Changing a minibinder against a PTB domain engulfment adapter

The binder covers a largely helical surface of its target, a PTB domain engulfment adapter from Mesangiospermae. Leucines, alanines and aromatic side chains make much of this surface hydrophobic, while nearby loops and strands add polar and charged groups. All structures and binding effects here are computed predictions, not measurements.

Target sequence: MATTLNLGGVKSMDSKGRDEIYVAAMPLRGTKGPAQLLFSSAYSLNLWDLQHYMVIIRPSSPSQPQAFVFDFQPEDPENIYTALAALSGRGIPGIVLERKIACLPKRKCWFVGYSDTDAVERAKRFNEYWDTALRINQHDCRNYTNDLVNCLTGQKHVLEHLRS

Starting binder, 89 residues: QEKFFNWWFFLQFIMDVLSEASDEEAEELLKSIQKETNKPLEIIERAASSGGSSSSFEEDPEMQEMIEKAFAKVFELVKNFMKKRKKKN

Predicted structure:
């Protein structure tokens, strides 16, 4: 549960309120096979608090009880060539995704601000203009998260603040 | 849909490590990574352009092994980078 919002309560107003904006970090799913040896070595170094960052919008409207998740990831995440190209500094095909969830994640989910307008519509419009060529450390899920939060709340560099 | 290896998981690992480094340290690590990956990528691109099908490298076990060895070297670079940062902290 987000530490700034509540411990089981609802942070909404009886009158028309503002949409709530969260950042969440979700652990990556490993797969079977020889790559597990590489991940076992990373595990021994305590390196897999591995995180995929995303933006979650909780509309203020009572008629929209679900939350909306937005993220940016590689289009073909299991293609070894695209992984090699990305590590070599190339842009690879990416995709922006939207999905619904019934409730906020209970862990690694942080409230980061309000949007004064329909945040879901603004996020959809943001996605229409987002360059989907993914480049590690230059234009990846962390850049997307920071830029979308800035678009919705005005707060810049939100991920850097969450690490404090 | 199960796959042999989820390379996105490996990329996310790299990005997570980079997110905790200074810009200078992150750029240095990325340059070291590229030194290990540029040649395998060039080999695959040459094979594709010389008349092979666009998916031939995905079915070639020799190419797959080459890429996996490159990723193993990249992982060692990242591991050593993380050890250095832990000693500084």
């Amino acid at each position: 549960m987000a530490t700034t919002l509540n411990l089981g309560g609802v942070k909404s107003m009886d009158s028309k309120g503002r949409d709530e904006i969260y950042v969440a970090a979700m652990p990556l799913r490993g797969t079977k096979g020889p790559a597990q040896l590489l991940f076992s070595s990373a595990y021994s170094l305590n390196l897999w608090d591995l995180q995929h960052y995303m933006v979650i919008i909780r509309p203020s409207s009572p008629s929209q009880p679900q939350a909306f998740v937005f993220d940016f990831q590689p289009e073909d995440p299991e293609n070894i060539y695209t992984a090699l190209a990305a590590l070599s500094g190339r842009g690879i095909p990416g995709i922006v995704l939207e999905r619904k969830i019934a409730c906020l994640p209970k862990r690694k989910c942080w409230f980061v601000g309000y949007s004064d307008t329909d945040a879901v519509e603004r996020a959809k419009r943001f996605n229409e203009y987002w360059d989907t060529a993914l480049r590690i450390n230059q234009h990846d899920c962390r850049n997307y998260t920071n830029d979308l939060v800035n678009c919705l709340t005005g707060q810049k560099h939100v991920l850097e603040h969450l690490r404090s | 849909q199960e796959k042999f290896f989820n390379w996105w998981f490996f990329l996310q690992f790299i990005m997570d490590v980079l997110s905790e480094a200074s810009d200078e340290e992150a750029e240095e690590l990325l340059k070291s990574i590229q030194k290990e990956t540029n040649k395998p990528l060039e080999i695959i691109e040459r094979a594709a352009s010389s008349g092979g099908s666009s998916s031939s490298f995905e079915e070639d076990p020799e190419m797959q092994e080459m890429i996996e060895k490159a990723f193993a070297k990249v992982f060692e670079l990242v591991k050593n980078f993380m050890k250095k940062r832990k000693k500084k902290n």

Each candidate is made from the parent, the best design so far, and replaces it only if predicted to bind better. All changes are in the binder.

1. Q: F9I/L30A/N38D would impair recognition of the target. True? A: In the parent, F9 in helix 1 rests on target L28 and L50; in helix 2, L30 meets target N137 and N38 grazes target S88. True, recognition is predicted to suffer. I9 trades target L50 for L38, and A30 has no lasting contact. Lost packing may be responsible, though no single change can be blamed.

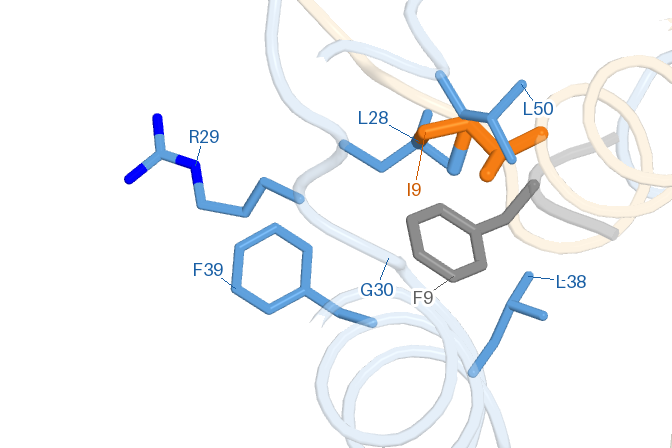
F9I near target L28, L38 and L50, with the old side chain gray, the new one orange and target residues blue. The close-ups each come from a single predicted structure, whose polar contacts are dashed; a bond that most other predictions lack is treated as absent in the text.

2. Q: I need a binder at least as good as the parent. Does K3E/A72P clear that bar? A: Loop residue K3 has no regular target partner, and A72 in helix 4 just reaches target L38. No, the candidate is predicted to fall far short. It cannot be placed reliably on the target. Proline lacks the backbone NH that a helix uses for hydrogen bonding, so it may disrupt helix 4.

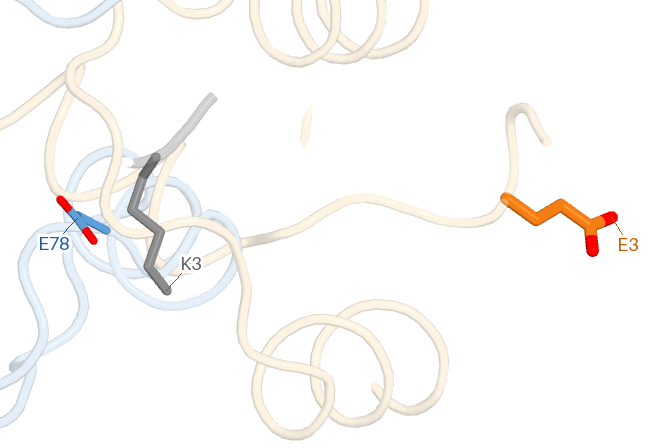
K3E near target E78, with the candidate laid onto the parent's pose.

3. Q: Does M82I compromise binding? A: M82 in helix 4 lies against target L47. No, predicted binding is intact. The shorter, branched isoleucine hardly reaches that leucine, suggesting that the contact contributes little.

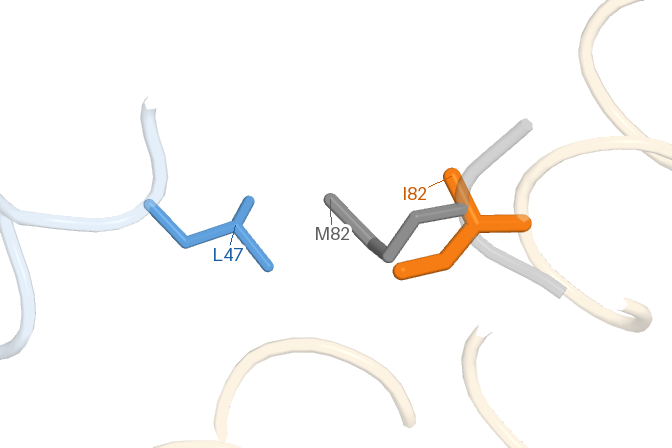
M82I beside target L47.

4. Q: I'm thinking about F4H/Q64F. Worth it? A: Loop residue F4 brushes target T31 and K32, and Q64 in helix 4 brushes target I80. Not for binding; no real difference is expected. H4 settles against target E78, while F64 remains at the fringe of target I80, making little use of its ring.

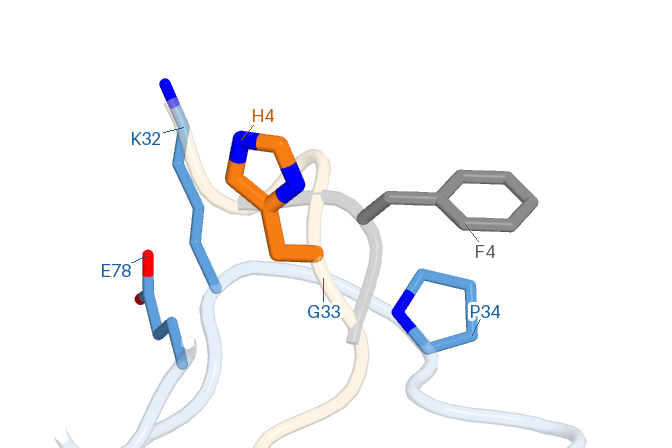
F4H near target K32, P34 and E78.

5. Q: N6D/F9Y/I14L would impair recognition. True? A: Loop residue N6 skims target R29, T31 and P77. In helix 1, F9 sits on target L28 and L50, and I14 grazes target L87. Not true; modelled recognition stays steady. Y9 keeps both leucines and adds target F39, D6 meets target A35, and L14 meets target I136. Keeping position 9 aromatic and position 14 hydrophobic may explain the tolerance.

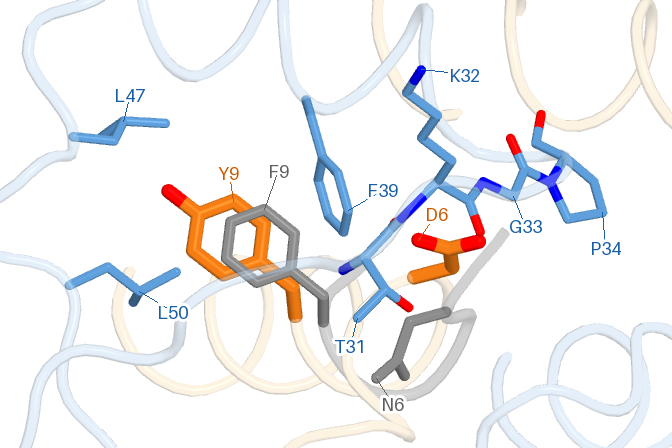
F9Y and N6D near target T31, F39 and L50.

6. Q: Is F57K/Q64G at least as good as the parent? A: F57 in helix 3 leans on target Y81, while Q64 only skims target I80. Yes, it is predicted to match the parent. K57 has a backbone hydrogen bond to target Y81, and G64 has no lasting contact. The ring at position 57 appears dispensable.

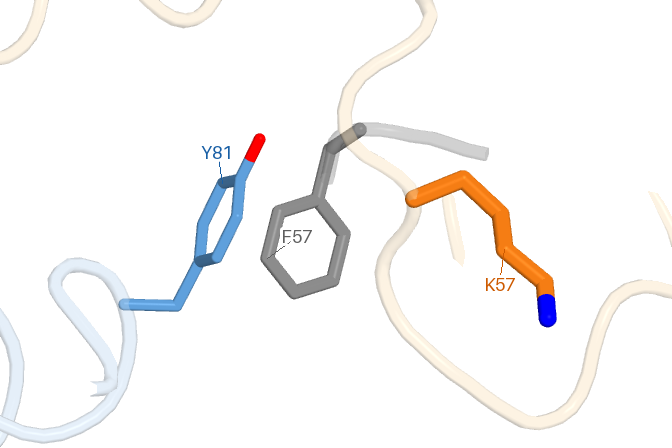
F57K beside target Y81.

7. Q: Tell me if L30F/I33M compromises binding. A: These helix 2 residues touch target N137 and L87, respectively. No, binding is expected to hold. F30 spreads over target L87, G89 and I136, while M33 nearly loses target L87, so gains and losses may cancel.

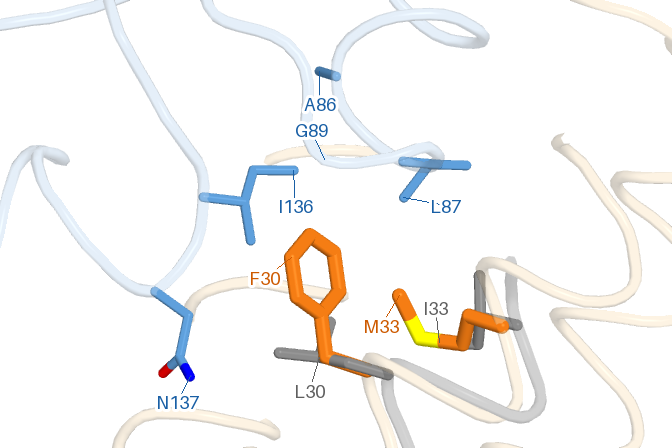
L30F and I33M near target L87, G89, I136 and N137.

8. Q: Would D16L be worth making? A: D16 in helix 1 contacts target L50 and forms a salt bridge with target R142. Not for binding, which is predicted to stay level. L16 keeps the leucine contact and loses the bridge. Water competes for surface charges, which may make this pair cheap to give up.

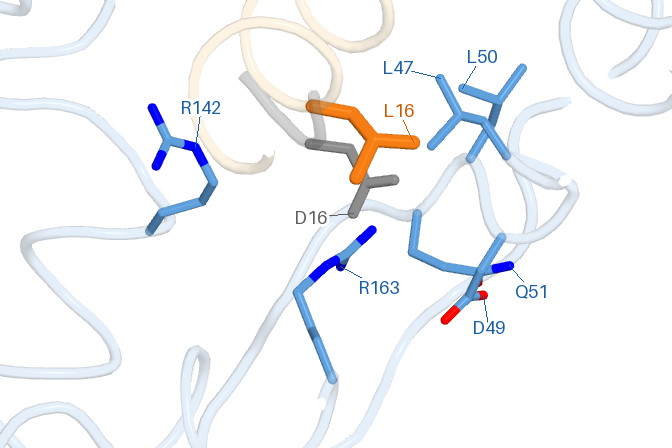
D16L near target L50 and R142.

9. Q: F57I would impair recognition. True? A: The parent's F57 rests against target Y81. Not true; recognition is predicted to improve, and this becomes the parent. I57 itself only grazes the tyrosine. Elsewhere, binder N6 gains a hydrogen bond to target T31, and binder F10 and I14 settle on target L38 and L87, respectively. The local contact does not explain the gain, though the binder as a whole may seat better.

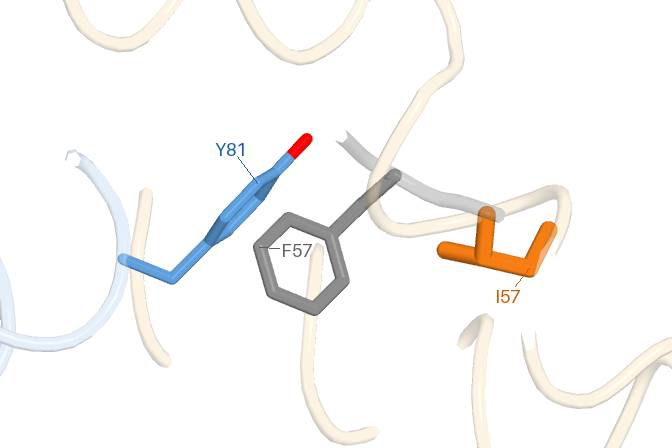
F57I beside target Y81.

10. Q: I need to match the parent or beat it. Does F4H/L41G/A72L manage that? A: F4 skims target T31 and E78, L41 in helix 2 covers target L84, A85 and R90, and A72 has no regular partner. No, predicted binding falls far short. G41 keeps only faint contacts, H4 has no lasting ones, and L72 meets target L38 as binder F10 loses it. Since F4H was tolerated earlier, likelier causes are glycine's lost packing and weak helix preference, or crowding at position 72.

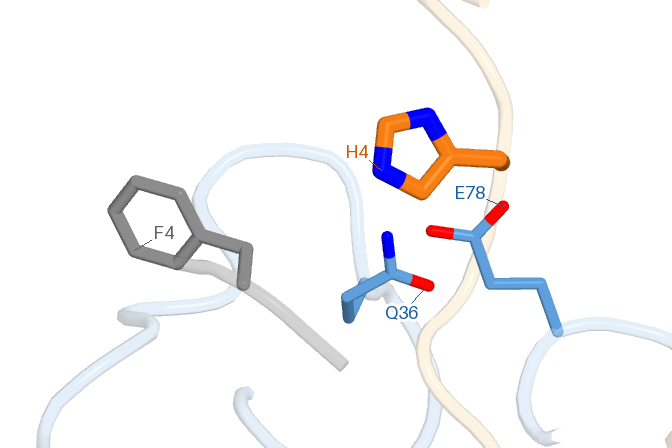
F4H near target Q36 and E78, with the parent laid onto the new pose.

11. Q: Tell me whether F4H/N6P compromises binding. A: F4 lightly touches target T31 and E78, and N6 hydrogen-bonds to target T31. No, computed binding is intact. Both new residues merely brush target E78, so the lost hydrogen bond seems inessential.

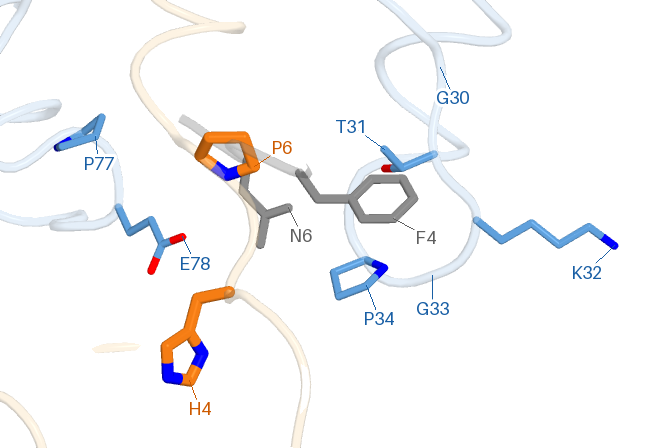
N6P and F4H near target T31, P77 and E78.

12. Q: I'm considering Q34N/L41V/E58R. Worth it? A: Q34 in helix 2 meets target S88, and L41 covers target L84, A85 and R90. E58 in helix 3 lies against target Y81, with a backbone hydrogen bond to it. Probably not; binding is predicted to fall. N34 and V41 keep their partners, but R58 loses its hold, and binder W8 loses target P77. Those losses may outweigh new hydrogen bonds from helix 2 to the target backbone.

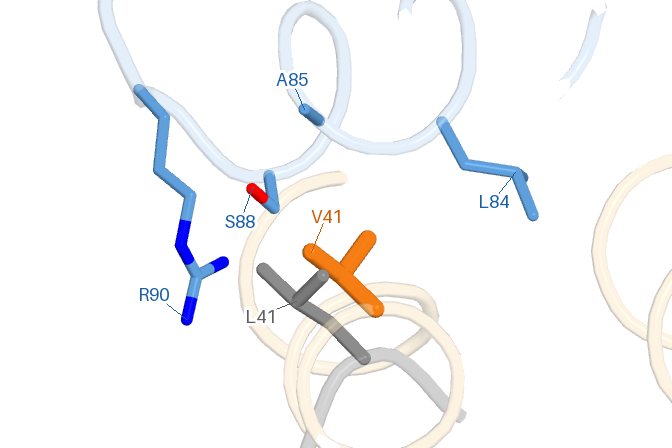
L41V near target L84, A85 and R90.

13. Q: Q12Y/E20D/L41Q would impair recognition. True? A: In helix 1, Q12 touches target L28 and hydrogen-bonds to target H52 and the Q51 backbone, while E20 just reaches target R163. L41 covers target L84, A85 and R90. Not true; predicted recognition improves, and all three changes carry forward. Y12 keeps the target L28 contact and H52 bond while fitting against target Q51, H52 and C141. D20 forms a salt bridge with target R163, and Q41 adds target S88 to the leucine's partners. Broader packing and the charge pair could both contribute.

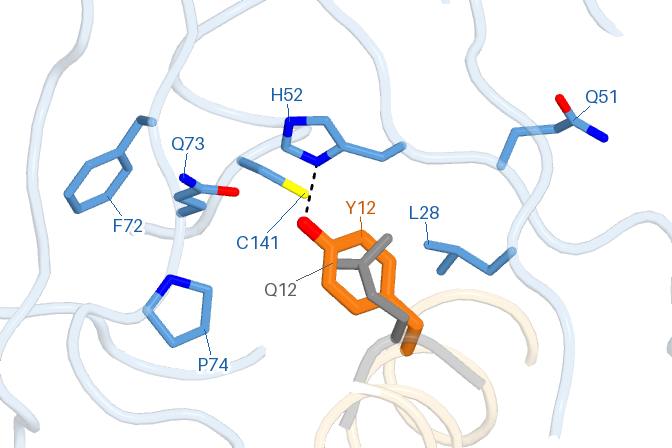
Q12Y among target L28, Q51, H52 and C141.

14. Q: Does W8R/F75Y clear the bar set by the parent? A: W8 in helix 1 lies on target Q73, P74 and P77, and F75 in helix 4 on target S41 and A42. Yes, it is predicted to surpass the parent, and takes its place. R8 hydrogen-bonds to target Q73 and stays against target P77, with a bond between their backbones. Y75 moves onto target L38 and F39 and hydrogen-bonds to the L38 backbone. Both side chains combine packing with polar bonding, so either may account for the gain.

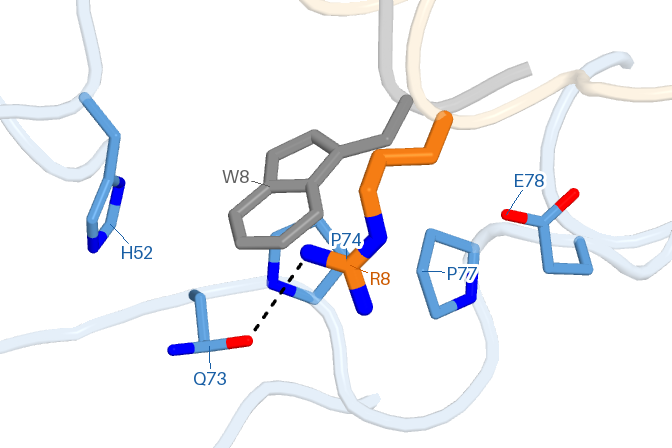
W8R near target Q73, P74 and P77.

15. Q: Does I14T compromise binding? A: I14 now presses on target L87. Yes, modelled binding weakens. T14 keeps that contact, but binder L11 loses target A83 and binder Y12 loses its hydrogen bond to target H52. Leucine was tolerated here, so the smaller, polar threonine probably suits this hydrophobic spot less well.

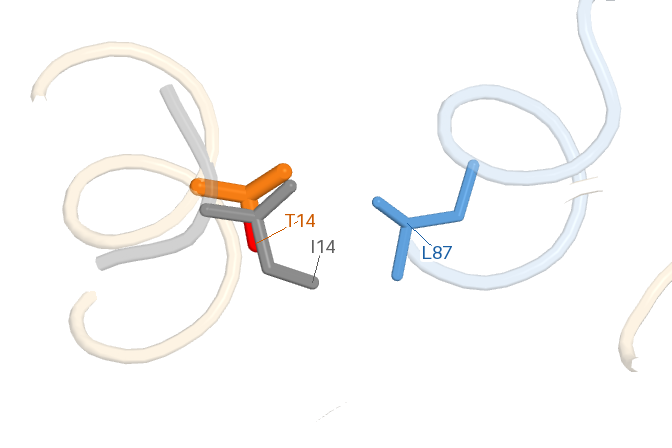
I14T beside target L87.

16. Q: What about F5I/Q64R? Worth it? A: Loop residue F5 rests on target P34, and Q64 now lies against target Y81. Probably not; a large drop in binding is predicted. Neither new residue holds a contact, and the binder shifts, losing the bond from its Y12 to target H52. Aromatic rings stack well on proline, so losing F5 may matter. Position 64 accepted other residues in an earlier parent, but arginine could still share the blame.

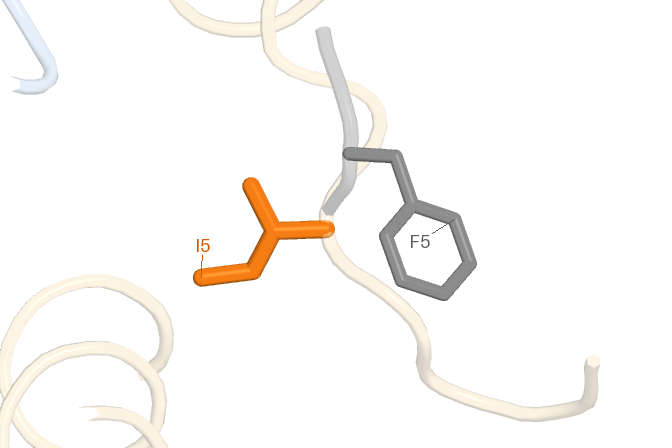
F5I, with the parent laid onto the new pose and no target residue near enough to draw.

17. Q: N6R would impair recognition. True? A: N6 makes only glancing contact with target T31, A35 and E78. True, predicted recognition is severely impaired, and no dependable bound arrangement emerges. Aspartate and proline were tolerated here, so arginine's length or positive charge may be the problem, though there are no contacts to confirm it.

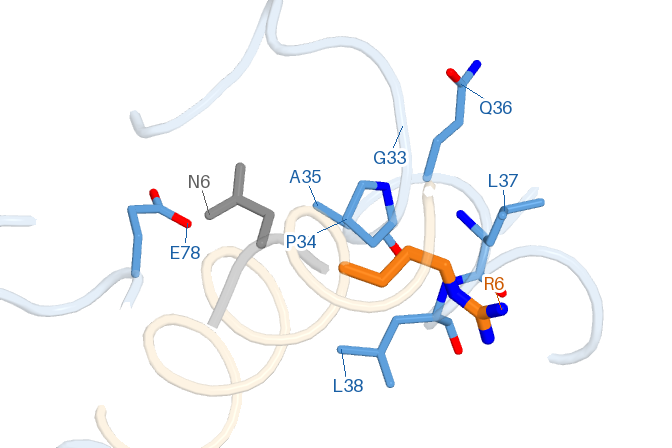
N6R near target P34, A35 and E78, with the candidate laid onto the parent's pose.

The best design is candidate 14, which carries W8R/Q12Y/E20D/L41Q/F57I/F75Y. It is predicted to bind far better than the starting binder, with a confidently modelled interface.

Final sequence: QEKFFNWRFFLYFIMDVLSDASDEEAEELLKSIQKETNKPQEIIERAASSGGSSSSIEEDPEMQEMIEKAFAKVYELVKNFMKKRKKKN

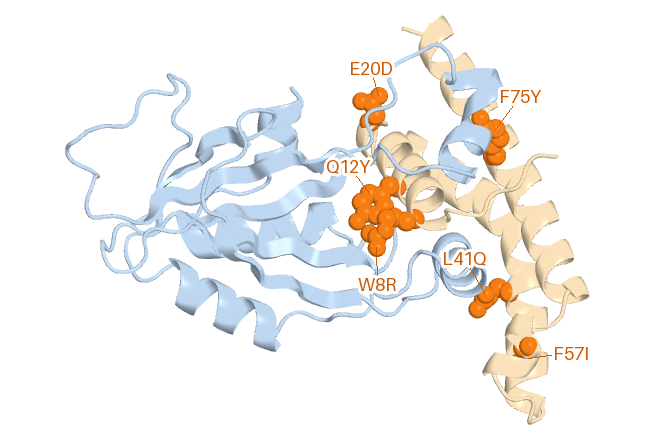
The final complex, with the target pale blue, the binder pale orange and side chains that differ from the start as orange spheres.

The predictions favor a hydrophobic face over target I80, A83, L84 and L87, supplied by binder W7, F10, L11, I14, I33, I67 and F71. Beside target Y81, they prefer isoleucine to phenylalanine at binder position 57, the one gain traced to a single change.

Around that face, they favor side chains that offer polar groups: binder Y12 at target H52, R8 at target Q73, Y75 at the target L38 backbone, Q41 beside target S88, and D20 opposite target R163. These arrived in groups, so their separate contributions are unknown.

They disfavor threonine at binder position 14 and arginine at position 6. With less certainty, because the changes came in combination, they also favor keeping aromatic rings at binder positions 5 and 9, a large hydrophobic residue at 30 and glutamate at 58, while avoiding glycine at 41, arginine at 64, and proline or leucine at 72.